Engineer: How does a small helical protein grip a surface crowded with carboxylates, which water already solvates well, and dotted with a few nonpolar side chains? The site belongs to a DUF2147 domain-containing protein from Nitrosomonadales, and the design is a 65-residue minibinder.

Target: MGAQADITGLWQEYDDDTGKVDALIRISRKADNTYEGAIEKVVEQPGIPSETECSHCTGELHNHPMLGLRILWGMKRHDKLHYEDGEILDPDDGKIYHCSIRLSEDGKTLQVTGFINFSWIGQSEIWRRSE

Starting binder: DEALRRIEREFGPNRQARRLLRQLRRVRAEYEANGGDPELAEHIEDLEEIIRSLGERLRRRRAAQ

Backbone model:
Amino acid sequence: MGAQADITGLWQEYDDDTGKVDALIRISRKADNTYEGAIEKVVEQPGIPSETECSHCTGELHNHPMLGLRILWGMKRHDKLHYEDGEILDPDDGKIYHCSIRLSEDGKTLQVTGFINFSWIGQSEIWRRSE
Amino acid sequence: DEALRRIEREFGPNRQARRLLRQLRRVRAEYEANGGDPELAEHIEDLEEIIRSLGERLRRRRAAQ
Repeated sequence: MGAQADITGLWQEYDDDTGKVDALIRISRKADNTYEGAIEKVVEQPGIPSETECSHCTGELHNHPMLGLRILWGMKRHDKLHYEDGEILDPDDGKIYHCSIRLSEDGKTLQVTGFINFSWIGQSEIWRRSE
Repeated sequence: DEALRRIEREFGPNRQARRLLRQLRRVRAEYEANGGDPELAEHIEDLEEIIRSLGERLRRRRAAQ
């Protein structure tokens, strides 16, 4: 049964324009019961190479390889389906957004929402479980 | 904004450029709808600079090939 699933595992992130997988994200649960995620694989698009480093990231993350880049952290499970209070790094702009995640009832999809402030809904993406 | 439209025409197939331009359009629309939220204004300025920087990098890569 997927009713007790959490967001740990391997997830497919999609290019919004093409509908193709462009990255695999590994989400894990930390000892403090928060969840974090990192890029485990970058899937290149035909004809246009992907950026291999986070050029717009700041500080220690400036030019960090995309592989292994932590992009999600501090997520707290609010209830069975809702995770809140986290942050997500968008490697395309190097900026960090507030993040909420909703796990589907079958445990197979995430609605990942990054937003600038808590009064505004930012951009939502659907990630699909690979594992 | 003509510089950003040129980047869209030149680098439209580029995944990062498409996504950043889409983000910029969405944040601009929210900024107008919300009467000028300063956090949104700052985000718009940052996105514009990031997109211009990406355009310069992509042009340099193309020129070096």

Analyst: All structures and binding effects here are computed predictions, not measurements.

Engineer: The first step is N34->V in binder helix 2, where asparagine rests against target W120. Is predicted binding stronger or weaker?

Analyst: Neither; about equal, so the starting design stays. Valine only grazes target S119, which suggests that the asparagine's contact is dispensable.

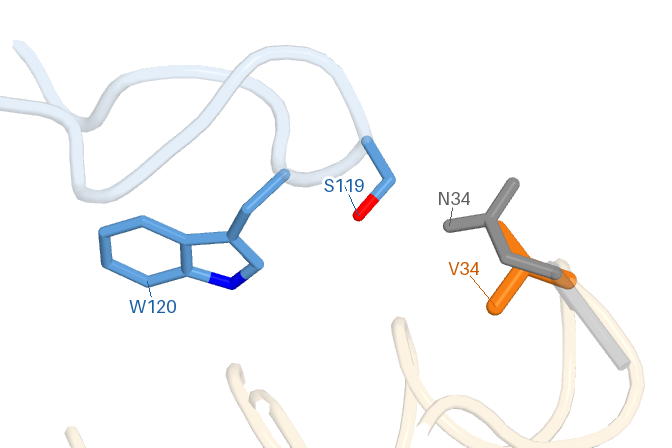
N34->V near target S119 and W120, with the old side chain gray, the new one orange and target residues blue. Here and below, any dashes link polar atoms that lie close in one sampled model; the text follows the consensus of the predictions, so the two can differ.

Engineer: Binder V27, also in helix 2, sits against target I116. What does V27->A do to the modelled strength of the complex?

Analyst: It strengthens it, and A27 carries forward. Alanine just brushes target W120, while binder L40 leaves target I116 and binder H43 loses its hydrogen bond to target Y97. These contacts don't explain the gain.

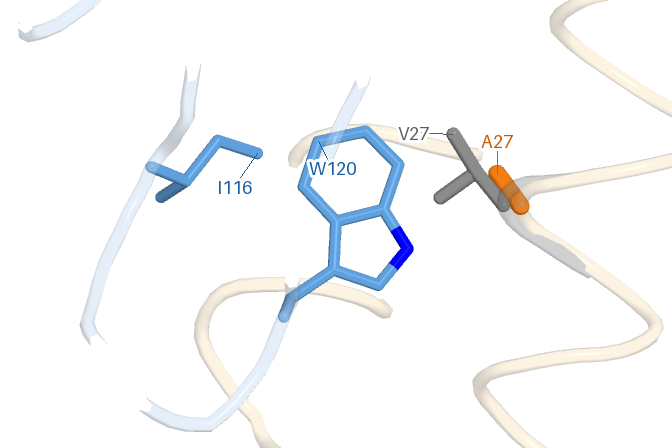
V27->A with target I116 and W120.

Engineer: Next is Q16->R/L20->V/L54->K. In helix 2, Q16 hydrogen-bonds to the backbone of target D92, and L20 lies against target D92 and D93; in helix 3, L54 skims target H56. Does predicted binding get worse or better?

Analyst: Far worse, most likely, so the set is dropped. No reliable bound arrangement emerges, and no single replacement can be blamed.

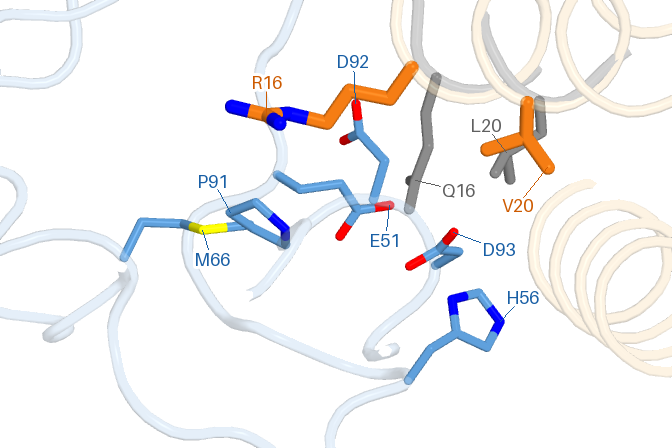
Q16->R/L20->V laid onto the earlier design's pose, with target E51, H56, D92 and D93.

Engineer: Take L54->Y alone, replacing that leucine near target H56. Does its computed binding retain, exceed or fall short of the level of the best design so far?

Analyst: It falls far short, so leucine stays. Tyrosine contacts and hydrogen-bonds to target E51, and binder R15 gains a salt bridge to target D22. The added contacts leave the loss unexplained.

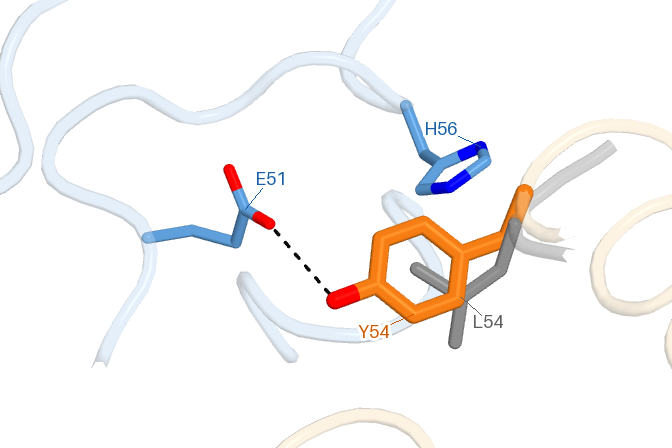
L54->Y with target E51 and H56.

Engineer: Binder R15 in helix 2 leans on target D15 and forms a salt bridge with target D92. Does R15->N lose or gain predicted affinity?

Analyst: It loses a great deal and is discarded. The binder has no dependable placement, plausibly because short, neutral asparagine cannot supply arginine's reach and charge.

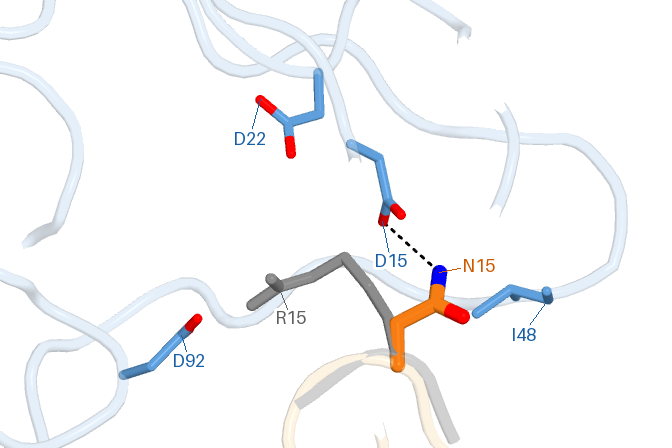
R15->N with target D15, D22, I48 and D92.

Engineer: Binder H43 in helix 3 nestles against target K95, Y97 and I116. Is H43->Y expected to make a better binder?

Analyst: No, a worse one, so it isn't adopted. Tyrosine keeps those neighbours, reaches target W120 and hydrogen-bonds to target Y97. Binder Q23 gains hydrogen bonds to target D93 and Y97, while binder L20 leaves target D92. The larger ring may shift the surrounding interface unfavorably in this design.

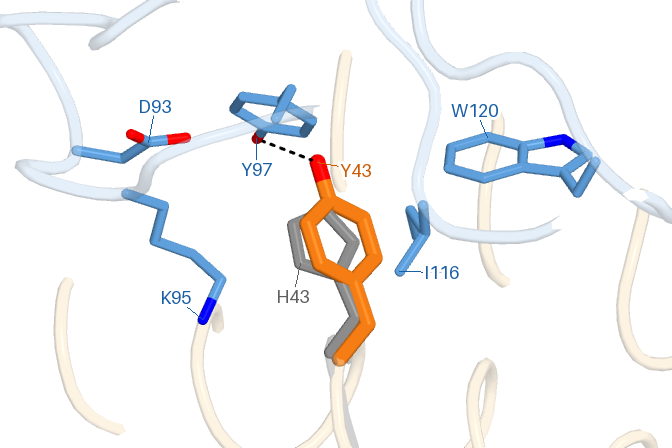
H43->Y with target D93, K95, Y97, I116 and W120.

Engineer: R26->N/A27->I/E30->F alters helix 2. Currently R26 hydrogen-bonds to the backbone of target G122, A27 grazes target W120, and E30 rests on that same ring. Pick the word for predicted binding: stronger or weaker?

Analyst: Much weaker, and none is kept. No convincing complex forms in the prediction. Added bulk near target W120 could be responsible, but the replacements aren't separated.

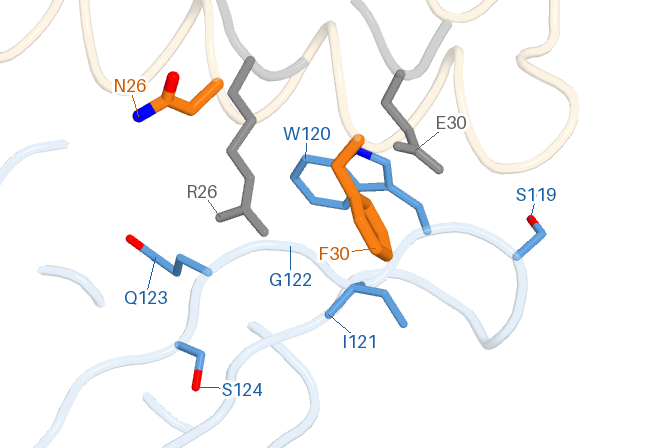
R26->N/E30->F laid onto the earlier design's pose, with target W120, G122 and Q123.

Engineer: R15->E reverses the charge of the arginine that pairs with target D92. What does that do to the computed strength of the complex?

Analyst: It weakens it severely, so arginine stays. There is no trustworthy pose. Glutamate probably repels the nearby carboxylates, though the asparagine result suggests that losing arginine is damaging enough.

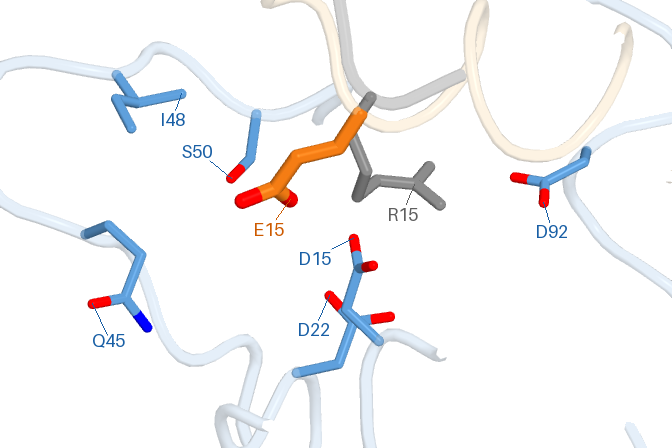
R15->E with target D15, D22, S50 and D92.

Engineer: Binder Q23 in helix 2 hydrogen-bonds to target D90 and Q123. Can you tell whether modelled binding gets worse or better with Q23->K?

Analyst: Better, most likely, and K23 joins A27 in the best design so far. Lysine forms salt bridges with target D90 and D93 and a hydrogen bond with target Y97. Elsewhere, binder R19 gives up target D90, while binder R15 gains a backbone hydrogen bond to target P49. A positive charge seems to suit these aspartates better than a neutral amide.

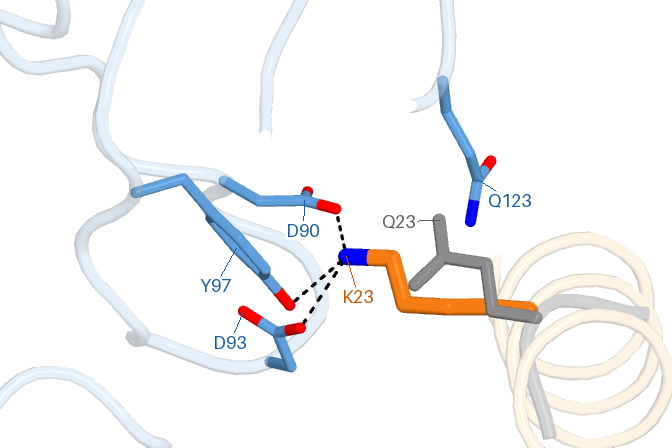
Q23->K with target D90, D93, Y97 and Q123.

Engineer: P13->A replaces a loop proline that lightly touches target I48 and P49. Is it predicted to retain, exceed or fall short of the current binding?

Analyst: It retains it, and the design stays unchanged. Alanine has no lasting target contact. Binder R15 loses target P49 and S50, while binder D46 and I50 settle against target K95, perhaps an even trade.

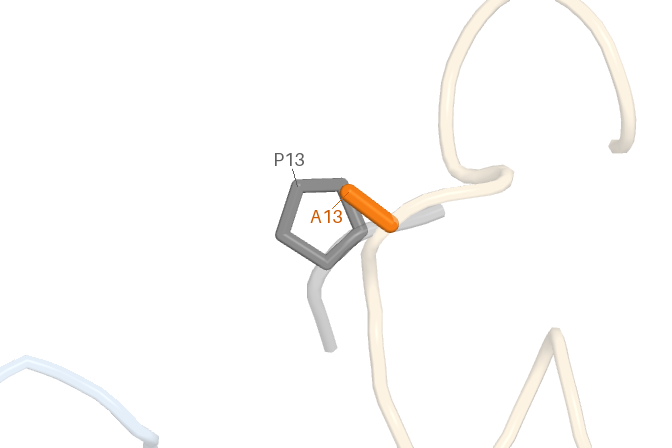
P13->A, with no target residue close enough to draw.

Engineer: Binder E39 in helix 3 lies against target I116 and N117, hydrogen-bonding to the latter. Does E39->Y lose or gain expected affinity?

Analyst: Neither gain nor loss, so glutamate remains. Tyrosine scarcely reaches target N117, suggesting that the glutamate's contacts contribute little.

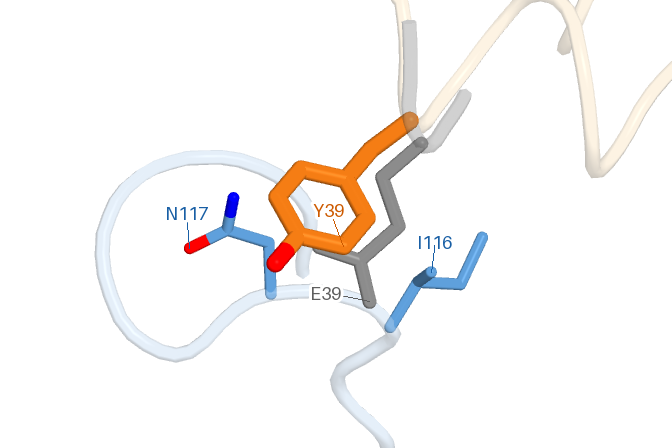
E39->Y with target I116 and N117.

Engineer: Consider R18->M/R19->Q/R61->Y. In helix 2, R18 forms salt bridges with target D15 and D17, and R19 with target E13, D22, D92 and E125. In helix 3, R61 pairs with target E51. Is this predicted to make a better binder?

Analyst: No, a far worse one, and the arginines stay. Methionine rests on target D17, glutamine only brushes target D15, D16 and D92, and tyrosine meets target P49. Losing those salt bridges is the likely cause, though each position's share is unknown.

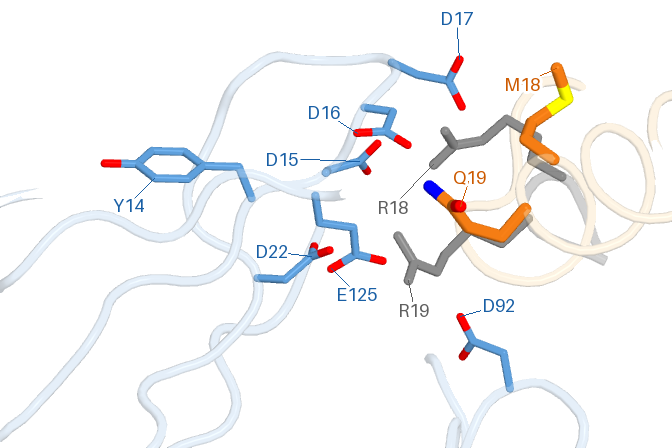
R18->M/R19->Q with target D15, D16, D17, D22, D92 and E125.

Engineer: Binder R26 now rests against target Q123. With R26->H, is computed binding stronger or weaker?

Analyst: About equal, so R26 stays. Histidine touches the same glutamine, and binder R19 regains target D90. This position apparently doesn't require arginine's full charge.

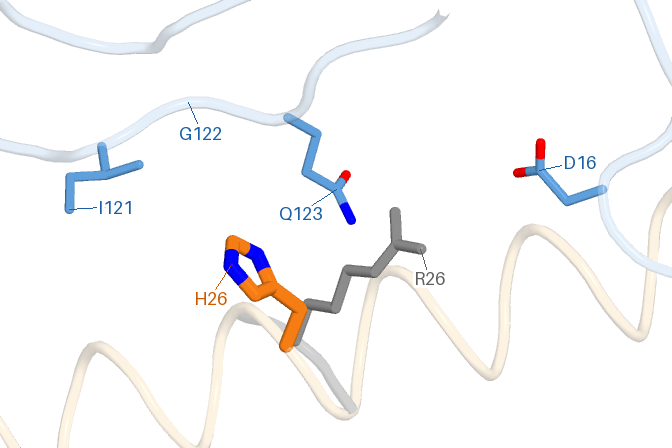
R26->H with target D16, I121, G122 and Q123.

Engineer: Binder loop residue D37 hydrogen-bonds to target N117 and S119. What does D37->E do to the predicted strength of the complex?

Analyst: Nothing notable, and it isn't kept. The longer side chain loses those bonds and merely skims target S119. Water may substitute for them at little cost.

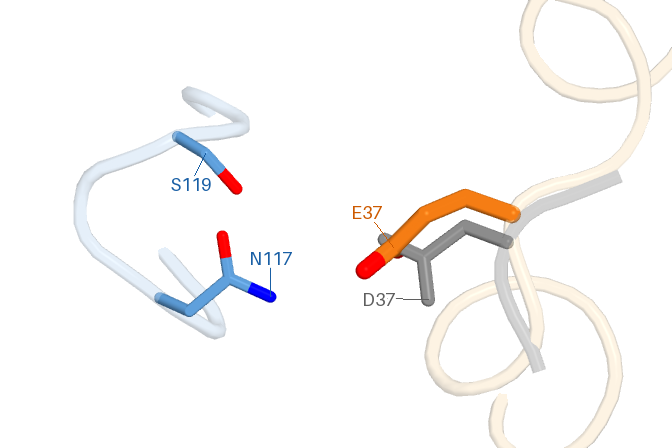
D37->E with target N117 and S119.

Engineer: L20->Y replaces the leucine lying against target D92 and D93. Does expected binding get worse or better?

Analyst: Much worse, most likely, so leucine remains. The binder can't be placed with confidence. Tyrosine may be too bulky for the space beside this acidic loop.

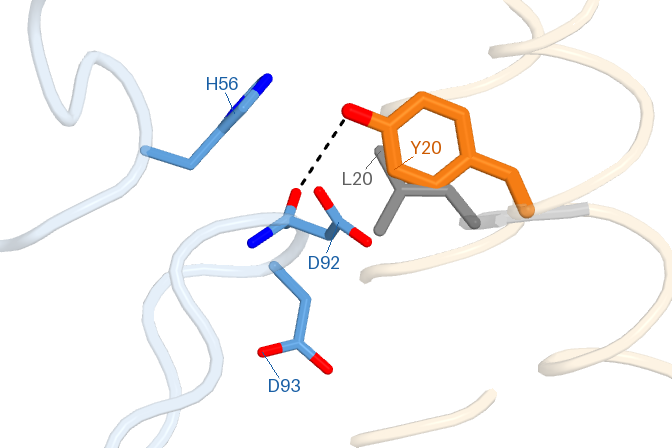
L20->Y with target H56, D92 and D93.

Engineer: Now N14->D/K23->E/I50->A. Loop residue N14 grazes target P49, S50 and E51; K23 engages target D90, D93 and Y97; I50 in helix 3 contacts target H56 and D93. Does modelled binding match, exceed or fall short of the best design so far?

Analyst: It falls far short, and the set is rejected. No credible pose appears. Placing glutamate beside the target's aspartates is a plausible cause, but the added loop charge and the smaller side chain at binder position 50 could also matter.

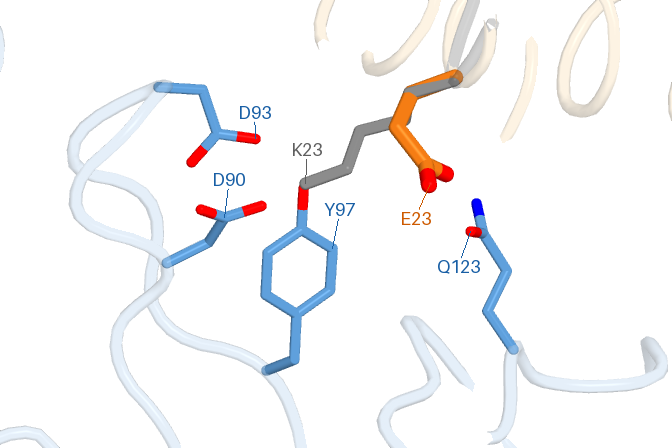
K23->E laid onto the earlier design's pose, with target D90, D93, Y97 and Q123.

Engineer: Q16->E/K23->E/E39->G changes that lysine again, along with Q16, now against target E51 and D92, and E39, against target I116 and N117. Is affinity predicted to be lost or gained?

Analyst: Lost, heavily, so nothing carries forward. Again the bound arrangement is uncertain. Sharing K23->E with the previous step points toward charge repulsion without isolating it; binder E16 would also face acids, and glycine can destabilize a helix.

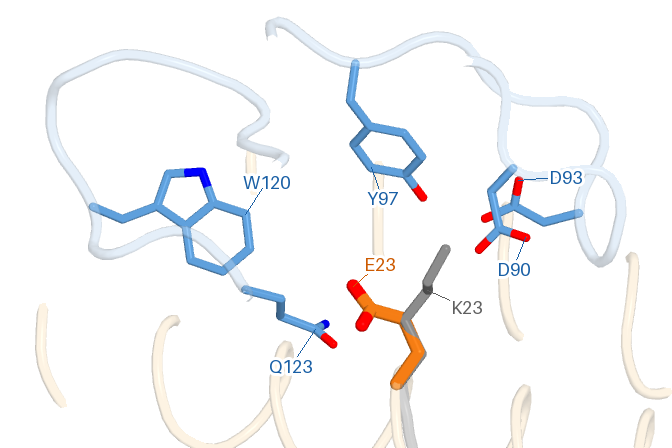
K23->E laid onto the earlier design's pose, with target D90, D93, Y97, W120 and Q123.

Engineer: P13->E puts an acid in place of the proline bordering target I48 and P49. Does that make a better binder in the predictions?

Analyst: No, it's no different, and it is set aside. Like alanine, glutamate finds no steady partner, so its charge probably sits too far from the target to matter.

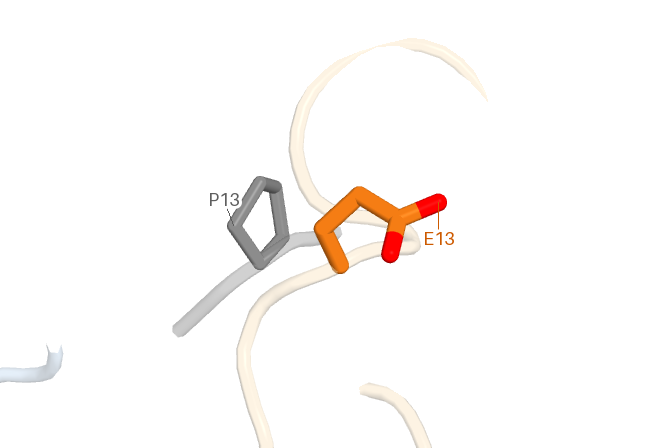
P13->E, with no target residue near enough to draw.

Engineer: Take P13->A/Q16->A/H43->Y. The proline skims target I48 and P49, the glutamine contacts target E51 and D92, and the histidine sits against target K95, Y97 and I116. Is predicted binding stronger or weaker?

Analyst: Stronger, and all three are kept. The alanines only brush their predecessors' neighbours, while tyrosine keeps histidine's contacts and hydrogen-bonds to target Y97. Binder R15 and R57 gain salt bridges to target E13 and E51, respectively. Earlier, H43->Y alone is unfavorable and P13->A neutral, so context probably matters. Binder K23 or A16 may help accommodate the ring, but no single replacement earns the credit.

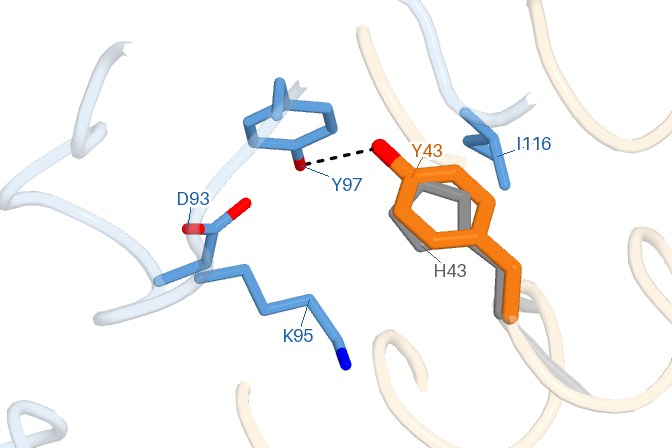
H43->Y with target D93, K95, Y97 and I116.

Engineer: Which design is best overall?

Analyst: The one carrying P13->A/Q16->A/Q23->K/V27->A/H43->Y. Its interface is confidently modelled, and its predicted binding is far better than the starting design's.

Final binder: DEALRRIEREFGANRAARRLLRKLRRARAEYEANGGDPELAEYIEDLEEIIRSLGERLRRRRAAQ

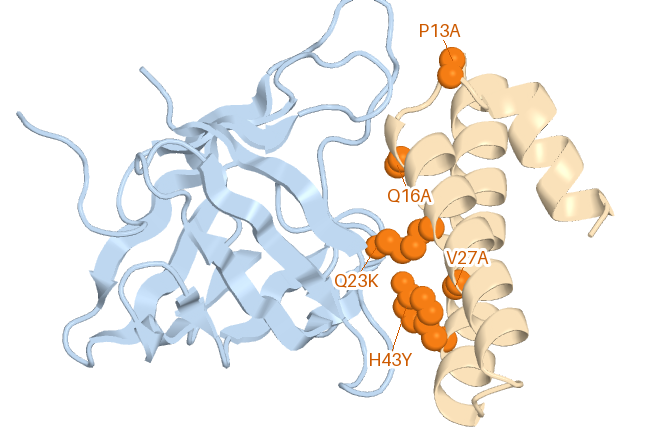
The whole final complex, with the target pale blue, the binder pale orange and side chains that differ from the start as orange spheres.

Engineer: What does this target want from a binder?

Analyst: The predictions favor long, positive side chains along helix 2. The clearest cases are binder R15, facing target E13, D22 and D92, and binder K23, facing target D90 and D93. Binder R18 and R19, with R61 in helix 3, extend the charge pairing, though their support comes only as a group.

They also favor modest size nearby: leucine at binder position 20 and alanine at 27. In helix 3, they prefer leucine to tyrosine at 54, and a ring at 43 meets target K95, Y97 and I116, with tyrosine coming out ahead only alongside binder A13, A16 and K23. Binder positions 13, 26, 34, 37 and 39 tolerate the single replacements tried. The predictions argue against stripping away the arginines that pair with acids, facing the target's carboxylates with more acids, or putting tyrosine at binder position 20 or 54.